# Editing a minibinder against archaeal IF-2 subunit alpha

The binder covered a patch of β-strands and adjoining loops on the alpha subunit of archaeal translation initiation factor IF-2. This surface combined exposed hydrophobic side chains with histidines, lysines, arginine and aspartates.

Target sequence: MFYKKKGLPEENSIVLCTVKKILFHSIFVDLDEYQNQDGMIHISEIAPGRIRNIRDYVAEGKKLVCLVLRVDTEKKQVDLSLRRVPMSLRNRKNEEYKQEVKSEKLLEYIGKELKTDLKGAYERIGIKLMDHFGLLQIAFNEISANGYEAIKELKFPKIEADVLVKIVQDKIKPIEINVDSILTLESFSETGVEDIKESLKAGEEFAKKNDIKIVIRYISAPKYQIEVFSNDYKVAEEQMEEVNEVISKEIKKRKGFFEATKKK

Starting binder sequence: DEREELIEDMRELFREMRPTIRRFRRREREELMEVFEEAINTDVEERDARSELMRMWRLYERFERRWRRRRRA

A model of the two together, with the target as the first chain:
Amino acid sequence: MFYKKKGLPEENSIVLCTVKKILFHSIFVDLDEYQNQDGMIHISEIAPGRIRNIRDYVAEGKKLVCLVLRVDTEKKQVDLSLRRVPMSLRNRKNEEYKQEVKSEKLLEYIGKELKTDLKGAYERIGIKLMDHFGLLQIAFNEISANGYEAIKELKFPKIEADVLVKIVQDKIKPIEINVDSILTLESFSETGVEDIKESLKAGEEFAKKNDIKIVIRYISAPKYQIEVFSNDYKVAEEQMEEVNEVISKEIKKRKGFFEATKKK
Amino acid sequence: DEREELIEDMRELFREMRPTIRRFRRREREELMEVFEEAINTDVEERDARSELMRMWRLYERFERRWRRRRRA
């Protein structure tokens, strides 16, 4: 990537490294994500157990994912561990970096539409996004979902904001998640079928009025499935509860029974 | 124990750098030797030995970069 962070990494963070020098008991690495920063891995932190030769595990030029053990800011010393990074964190870090490289390419494309190069795109747009969101990929996902609202506080000039939002929403589709549950509706009145229909309709009307995306499907008497779609799992769960409460109140007003059971 | 390992690493690093160090300016070579001698002759703690090893490596890289720039000119 073109962009590199200033300063030193935080203790306990996961960082990308490139092996620069292998000695009998130590490895020197570059911190690929940071400007002019390096670190050291002691032989005891390369793999569990006794190591006869460091070169059996690593080679100069190899990319590593390491845990930051200690940072001495006065001496600018970063002590790292390879062996303490579980495979799940290694895979997550590699995927995160891969996505950030793709996001940088999108930022370069945005820069071209503003008649500037990648450096200019970072200076005018990218650094502000990273300072606020942490990562370009996170920023672009937020812009994809929420448009101008996602960047309102960053106070971009209108031309830059227009190009940024337009291109991101054209190239990146919002993440859509859903939550679902099983509804049980029963009516004990002579007009039971109609009471159930009107109760479900009340839930659907509430959802429409409040811009909540739902789908209700018949399964088998007395069960229905409700799905609520959103870009945030917690929001979807809250919206589900709101819709279910409306349905519950309506069927109970009609002297019926309501129960909702969440899927795991 | 780790201190002795780090001192051994310093000696290894210096041995490997020697062919390139010959090409450095006299002041640069003297500065590297001072760092190496200070690290070996001072009864430093294990933590300080890590710092001295890193200091040697960084200084070497800086002077190697300068030498490469001079070679291009």
């Amino acid at each position: 990537m073109f962009y590199k962070k200033k300063g030193l990494p935080e203790e306990n963070s996961i960082v990308l490294c490139t092996v620069k020098k292998i000695l009998f008991h130590s490895i020197f690495v570059d911190l690929d994500e940071y400007q002019n920063q390096d670190g050291m891995i002691h032989i005891s932190e390369i793999a569990p157990g006794r190591i006869r030769n460091i070169r059996d595990y690593v080679a100069e030029g190899k990319k590593l994912v390491c845990l930051v053990l200690r940072v001495d800011t006065e001496k600018k010393q970063v002590d790292l561990s390879l062996r303490r990074v579980p495979m799940s964190l290694r895979n997550r870090k590699n995927e995160e970096y891969k996505q950030e490289v793709k996001s940088e390419k999108l930022l370069e494309y945005i820069g071209k539409e503003l008649k500037t190069d990648l450096k200019g795109a970072y200076e005018r747009i990218g650094i502000k996004l990273m300072d606020h969101f942490g990562l370009l990929q996170i920023a672009f996902n937020e812009i994809s979902a929420n448009g101008y609202e996602a960047i309102k506080e960053l106070k971009f000039p209108k031309i830059e904001a227009d190009v940024l939002v337009k291109i991101v929403q054209d190239k990146i589709k919002p993440i859509e998640i859903n939550v679902d549950s099983i509804l049980t509706l029963e009516s004990f009145s002579e007009t039971g079928v109609e009471d159930i229909k009107e109760s479900l309709k009340a839930g659907e009307e509430f959802a429409k009025k409040n811009d909540i995306k739902i789908v209700i499907r018949y399964i088998s008497a007395p069960k229905y499935q409700i799905e609520v779609f959103s870009n945030d799992y917690k929001v979807a769960e809250e919206q589900m509860e709101e819709v279910n409460e409306v349905i519950s109140k309506e069927i109970k007003k009609r002297k019926g029974f309501f129960e909702a059971t969440k899927k795991k | 124990d780790e201190r002795e390992e780090l001192i051994e690493d310093m000696r290894e690093l210096f041995r490997e750098m020697r062919p390139t160090i010959r090409r450095f300016r006299r002041r640069e070579r003297e500065e590297l030797m001072e760092v190496f001698e200070e690290a070996i002759n001072t009864d430093v703690e294990e933590r300080d030995a890590r710092s001295e090893l890193m200091r040697m490596w960084r200084l070497y890289e800086r002077f190697e970069r300068r030498w490469r720039r001079r070679r291009r000119a």

Helix 1 of the 73-residue binder lay along the target's L23–H25 loop, reaching K21 and H42. Helix 3 crossed the target strands bearing F28, D38, M40, Q77 and D79.

Nothing was tested at the bench, so all structures and effects on binding are a model's predictions. Each variant was made from, and compared with, the best design so far, called the reference.

## 1. E5Q+D48T

Per the model, E5Q+D48T probably left recognition of the target intact. On helix 1, glutamine reproduced the glutamate's hydrogen bonds to target H25 and H42. On helix 3, threonine gave up a salt bridge and only grazed target K75, suggesting that this charge pair was dispensable. The starting design remained the reference.

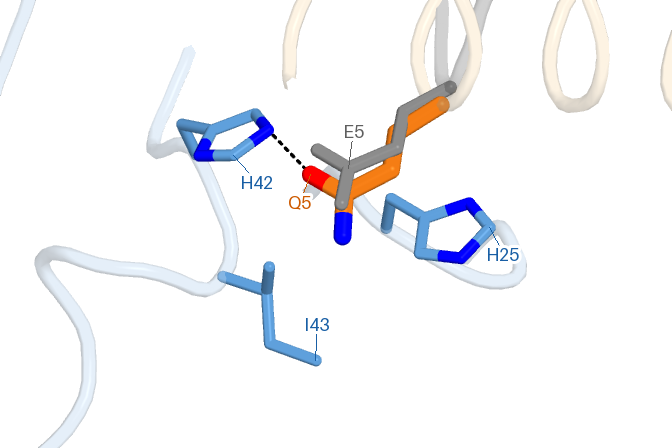
E5Q beside target H25, H42 and I43, with the old side chain gray, the new one orange and target residues blue. These views use one predicted model apiece and draw its polar contacts as dashes; only those that persist from model to model count as bonds in the text.

## 2. E12M

With E12M, predicted affinity for the target stayed about the same. Methionine still rested against target L23 and F24 but lost helix 1's hydrogen bond from this position to the F24 backbone. Its greater hydrophobicity may have offset that loss. The edit was not kept.

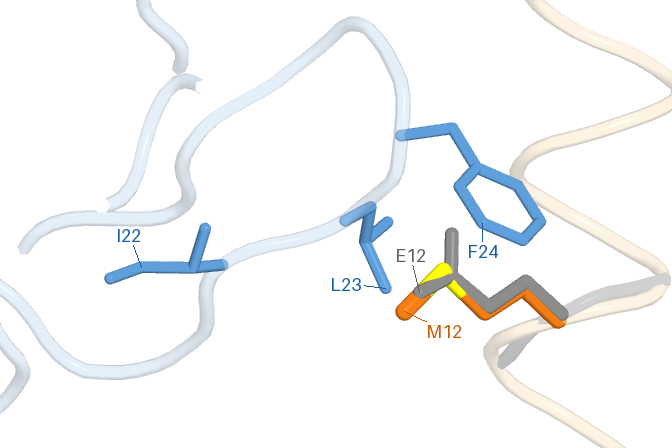
E12M next to target I22, L23 and F24.

## 3. D9I

For the D9I variant, binding was expected to be far weaker than the reference's. From helix 1, aspartate had hydrogen-bonded to the backbone of target F24, H25 and S26, and to the H25 and S26 side chains. Isoleucine retained only packing against target H25. A small carboxylate can gather several donors from a loop, and a hydrocarbon probably left them without a partner. D9 stayed.

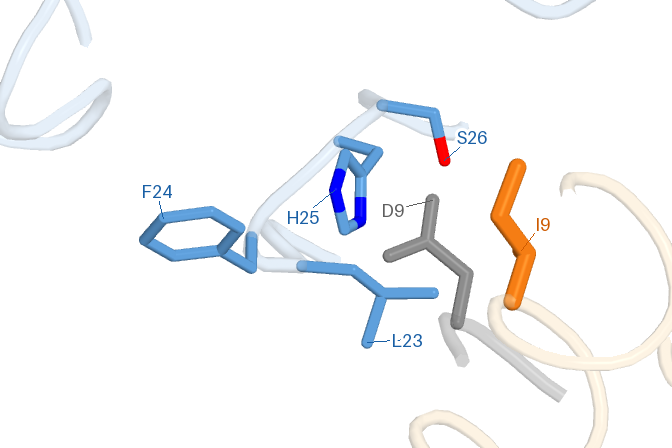
D9I at target L23, F24, H25 and S26.

## 4. R50K

The model suggested that R50K, on helix 3, preserved recognition. Like arginine, lysine lay against target M40, formed a salt bridge with D79 and sat near the like-charged R70. Either positive side chain appeared to serve, and the reference was unchanged.

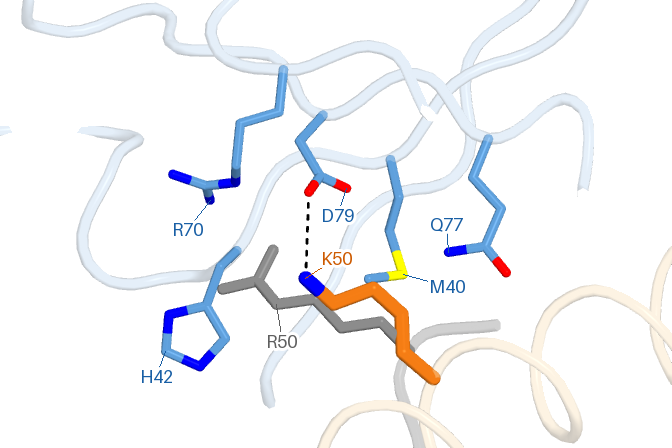
R50K among target M40, R70 and D79.

## 5. E2L+M54N

With E2L+M54N, affinity was predicted to decrease. Leucine on helix 1 kept the contact with target H42. On helix 3, methionine had spread over target F28, D38, G39 and M40, whereas the shorter, polar asparagine hardly reached that surface. Lost packing was the likelier cause, although the edits were not separated. Both were dropped.

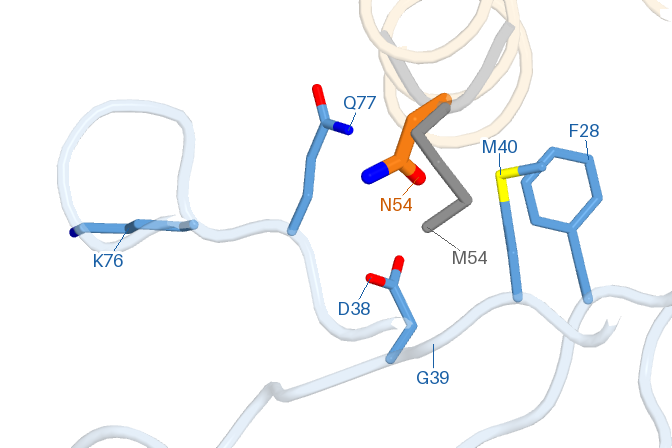
M54N over target F28, D38, M40 and Q77.

## 6. F14W

For the F14W variant, binding was expected to be stronger than the reference's. Neither side chain at this helix 1 position touched the target consistently, and binder S51 lost a backbone hydrogen bond to target Q77, so the contacts did not explain the gain. The larger ring might have improved the binder's internal packing. This variant became the reference.

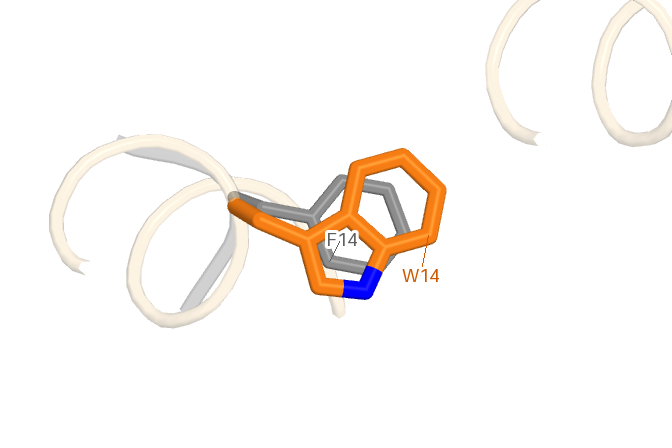
F14W, with no target residue near enough to be drawn.

## 7. E5Q

Per the model, E5Q alone probably made little difference to recognition. Glutamine again kept the hydrogen bonds to target H25 and H42, which apparently did not require a charge. A salt bridge appeared between binder R47 and target D72 without evident benefit. The edit was not adopted.

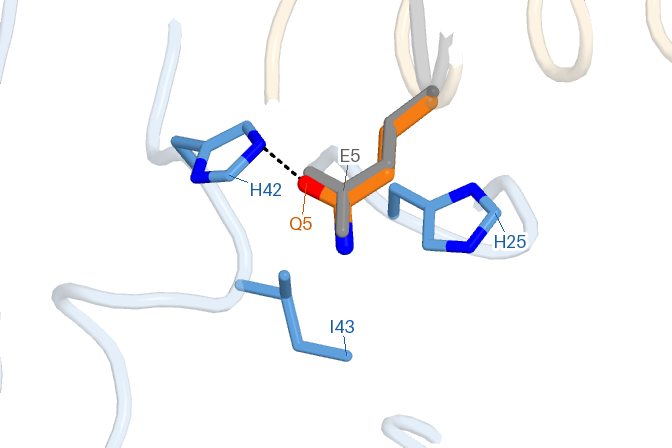
E5Q facing target H25, H42 and I43.

## 8. S51E

With S51E, on helix 3, predicted affinity fell. Serine had rested against target K75, and glutamate added a salt bridge to it, while binder R50 lost its packing against target D79. Salt bridges often barely repay the cost of stripping water from their charges, and the longer side chain may also have disturbed its neighbours. S51 stayed.

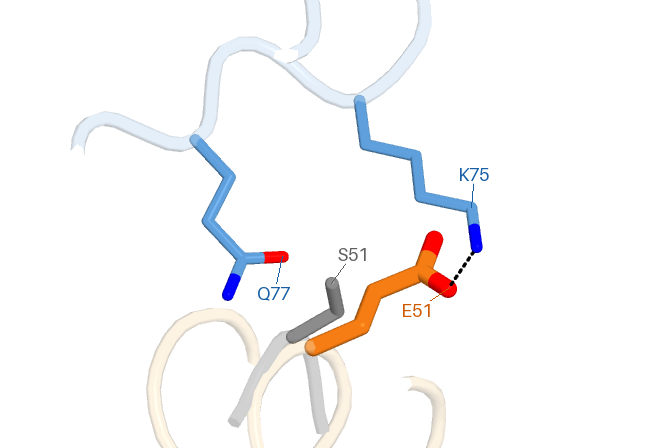
S51E near target K75 and Q77.

## 9. E61Q

For the E61Q variant, expected binding was on par with the reference's. The helix 3 glutamate had sat near the negative charge of target D38, while glutamine made no lasting contact. Any repulsion relieved was probably small, and the reference stood.

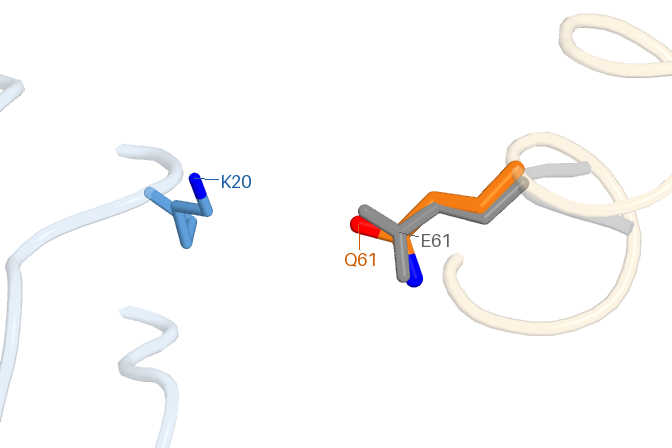
E61Q with target K20.

## 10. E2D+L53I

Per the model, E2D+L53I probably impaired recognition severely. Aspartate on helix 1 no longer reached target H42. On helix 3, leucine had touched target L23, F28 and M40, but isoleucine, which branches closer to the backbone, met only F28. Binder R50 also lost its salt bridge to target D79. A poorer hydrophobic fit was plausible, though this variant alone could not divide the blame. Neither edit was kept.

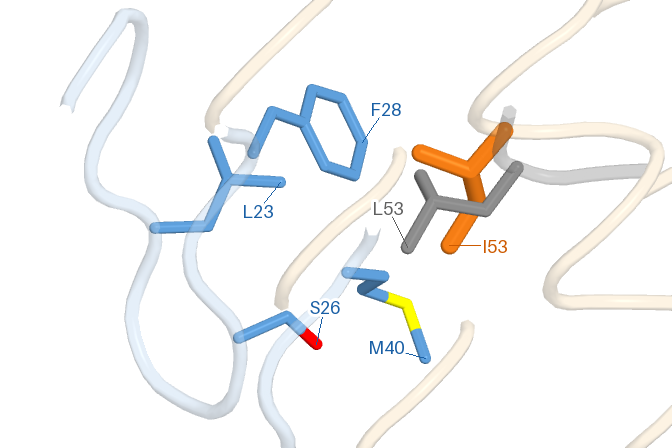
L53I against target L23, S26, F28 and M40.

## 11. E5Q+E12Q

With E5Q+E12Q, affinity was predicted to increase, and both helix 1 edits joined F14W in the reference. Q5 kept its contacts with target H25 and H42, while Q12 kept the packing against target L23 and F24 and the hydrogen bond to the F24 backbone.

Since E5Q alone had been neutral on the same reference, the gain pointed to E12Q, by itself or together with E5Q. Glutamine may have suited this hydrophobic spot because it shed the charge while, unlike methionine, preserving the hydrogen bond.

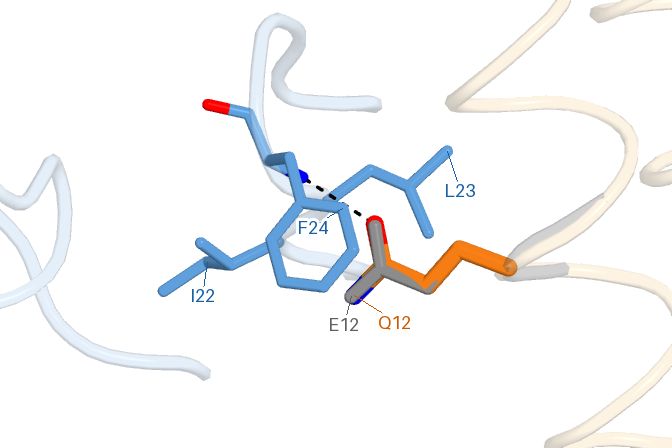
E12Q alongside target I22, L23 and F24.

## 12. L53P

For the L53P variant, binding was expected to be weaker than the reference's. Proline held on to target F28 but lost L23. It also lacks a backbone amide hydrogen and may have distorted helix 3. New polar contacts, including a salt bridge from binder E61 to target K20, evidently did not compensate. L53 stayed.

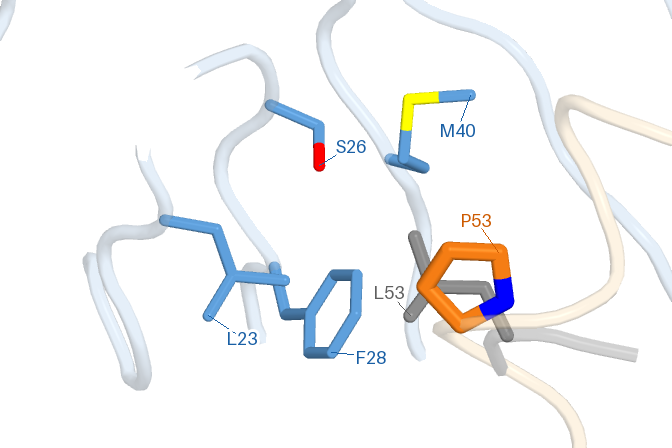
L53P near target L23, S26, F28 and M40.

## 13. W57K

The model indicated that W57K probably impaired recognition. On helix 3, tryptophan had covered target K21 and F28. Lysine still touched F28 and formed a salt bridge with target D38, but lost K21, and binder R58 stopped packing against D38. The broad ring seemed worth more than the added charge pair, and it was retained.

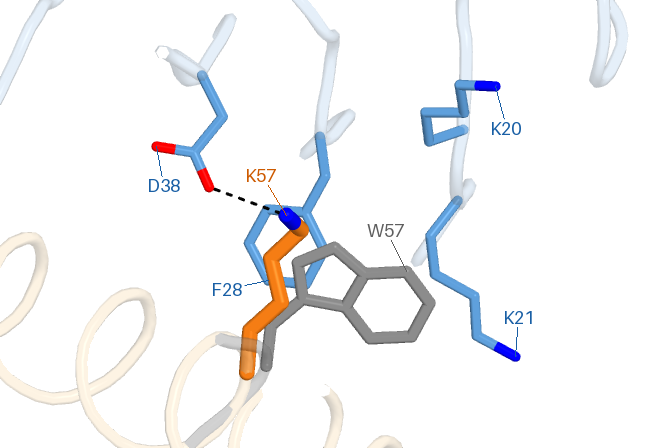
W57K among target K20, K21, F28 and D38.

## 14. L53F

With L53F, predicted affinity dropped sharply. Phenylalanine contacted target L23 and F28 just as leucine had, so its partners alone did not explain the loss. Elsewhere, binder E2 and L13 lost contact with target H42 and F28, respectively. The bulkier ring may have shifted how the helices sat on the target. The edit was discarded.

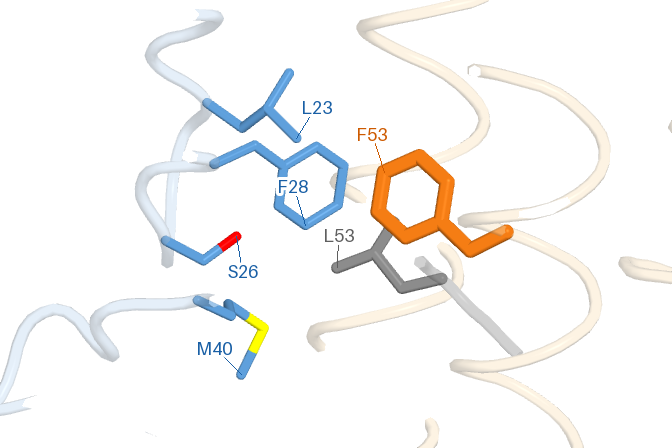
L53F beside target L23, S26, F28 and M40.

## 15. E8Q

For the E8Q variant, binding was expected to roughly match the reference's. Glutamate on helix 1 had leaned on target F24 and H25, and glutamine kept only H25. Binder R58 also lost a hydrogen bond to the target K75 backbone. Neither contact appeared essential, and the reference was unchanged.

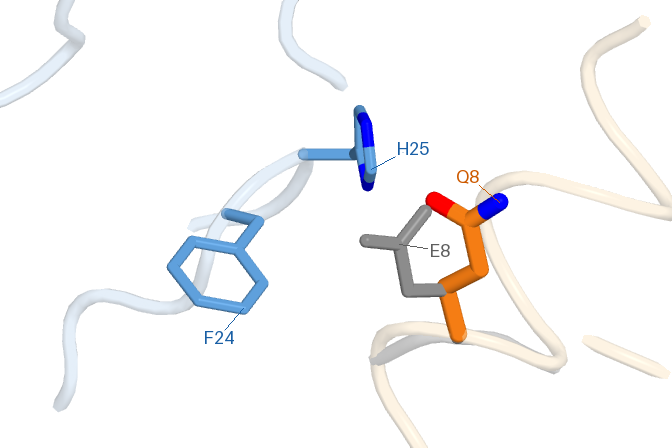
E8Q next to target F24 and H25.

## 16. R58Q

Per the model, R58Q probably enhanced recognition. On helix 3, glutamine replaced the salt bridge to target D38 with a hydrogen bond, and still bonded to the backbone of target K76, though not K75. Binder S51 gained hydrogen bonds to target K75 and Q77, while binder D48 lost its salt bridge to K75. A shorter, neutral side chain may have settled more easily beside the target's lysines. This variant became the reference.

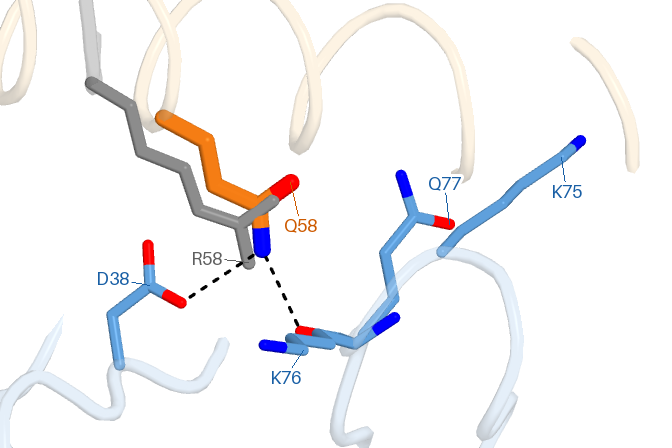
R58Q with target D38, K75, K76 and Q77.

## 17. D9K

With D9K, affinity was predicted to fall steeply. The model could not place the binder reliably, so there were no new contacts to interpret. Lysine is long, positive and unable to accept hydrogen bonds through its charged side chain. Like isoleucine, it presumably failed to replace aspartate's bonds to target F24, H25 and S26. The edit was dropped.

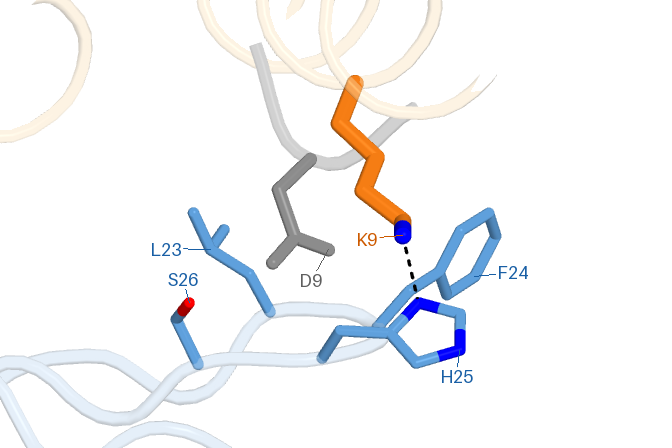
D9K by target L23, F24, H25 and S26.

## 18. E2D

For the E2D variant, expected binding was level with the reference's, and the edit was not kept. The shorter acid only brushed target H42, and binder R50 lost its salt bridge to target D79. Similar losses had accompanied E2D+L53I, so L53I probably caused that large decline, although the reference had since changed.

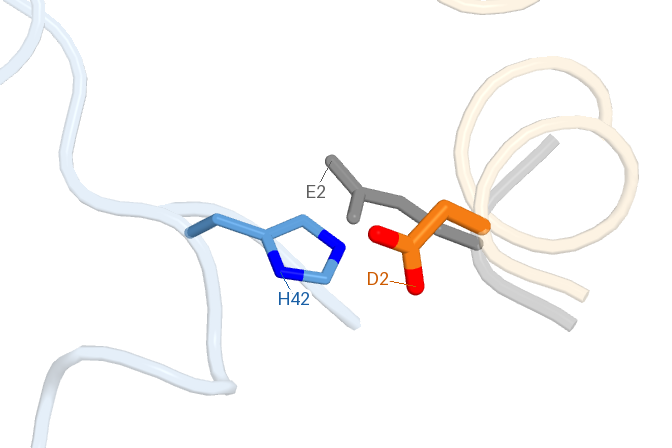
E2D near target H42.

## The final design

The best design was variant 16, carrying E5Q+E12Q+F14W+R58Q. It was predicted to bind far better than the starting design, and its interface was modelled with confidence.

Final binder sequence: DEREQLIEDMRQLWREMRPTIRRFRRREREELMEVFEEAINTDVEERDARSELMRMWQLYERFERRWRRRRRA

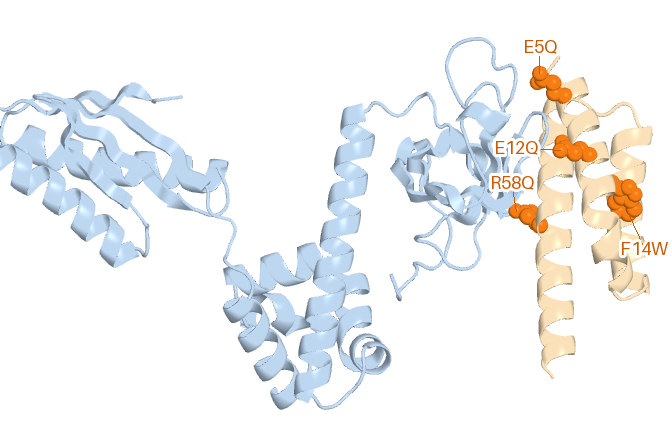
The final complex, with the target pale blue, the binder pale orange and side chains that differ from the start as orange spheres.

## What this target wants from a binder

The predictions favored a polar anchor beside a closely fitted hydrophobic patch. Binder D9 supplied the anchor, hydrogen-bonding to target F24, H25 and S26, and both a hydrophobic and a positive replacement were very costly. Over target F28, binder position 53 favored leucine over proline, phenylalanine and probably isoleucine, suggesting that shape mattered as well as hydrophobicity. Nearby, the binder did better with tryptophan at 57 and, less certainly, methionine at 54.

Around those positions, the predictions favored neutral hydrogen-bonding side chains on the binder: glutamine at 58, glutamine at 12 (tested only with Q5) and serine at 51. Tryptophan at 14 helped without steady target contact. Binder positions 2, 5, 8, 48, 50 and 61 tolerated the mild polar substitutions tried.

The predictions argued against disturbing D9, reshaping L53, or adding a charge simply because an opposite one lay nearby: S51E and W57K each made a new salt bridge, and each weakened predicted binding.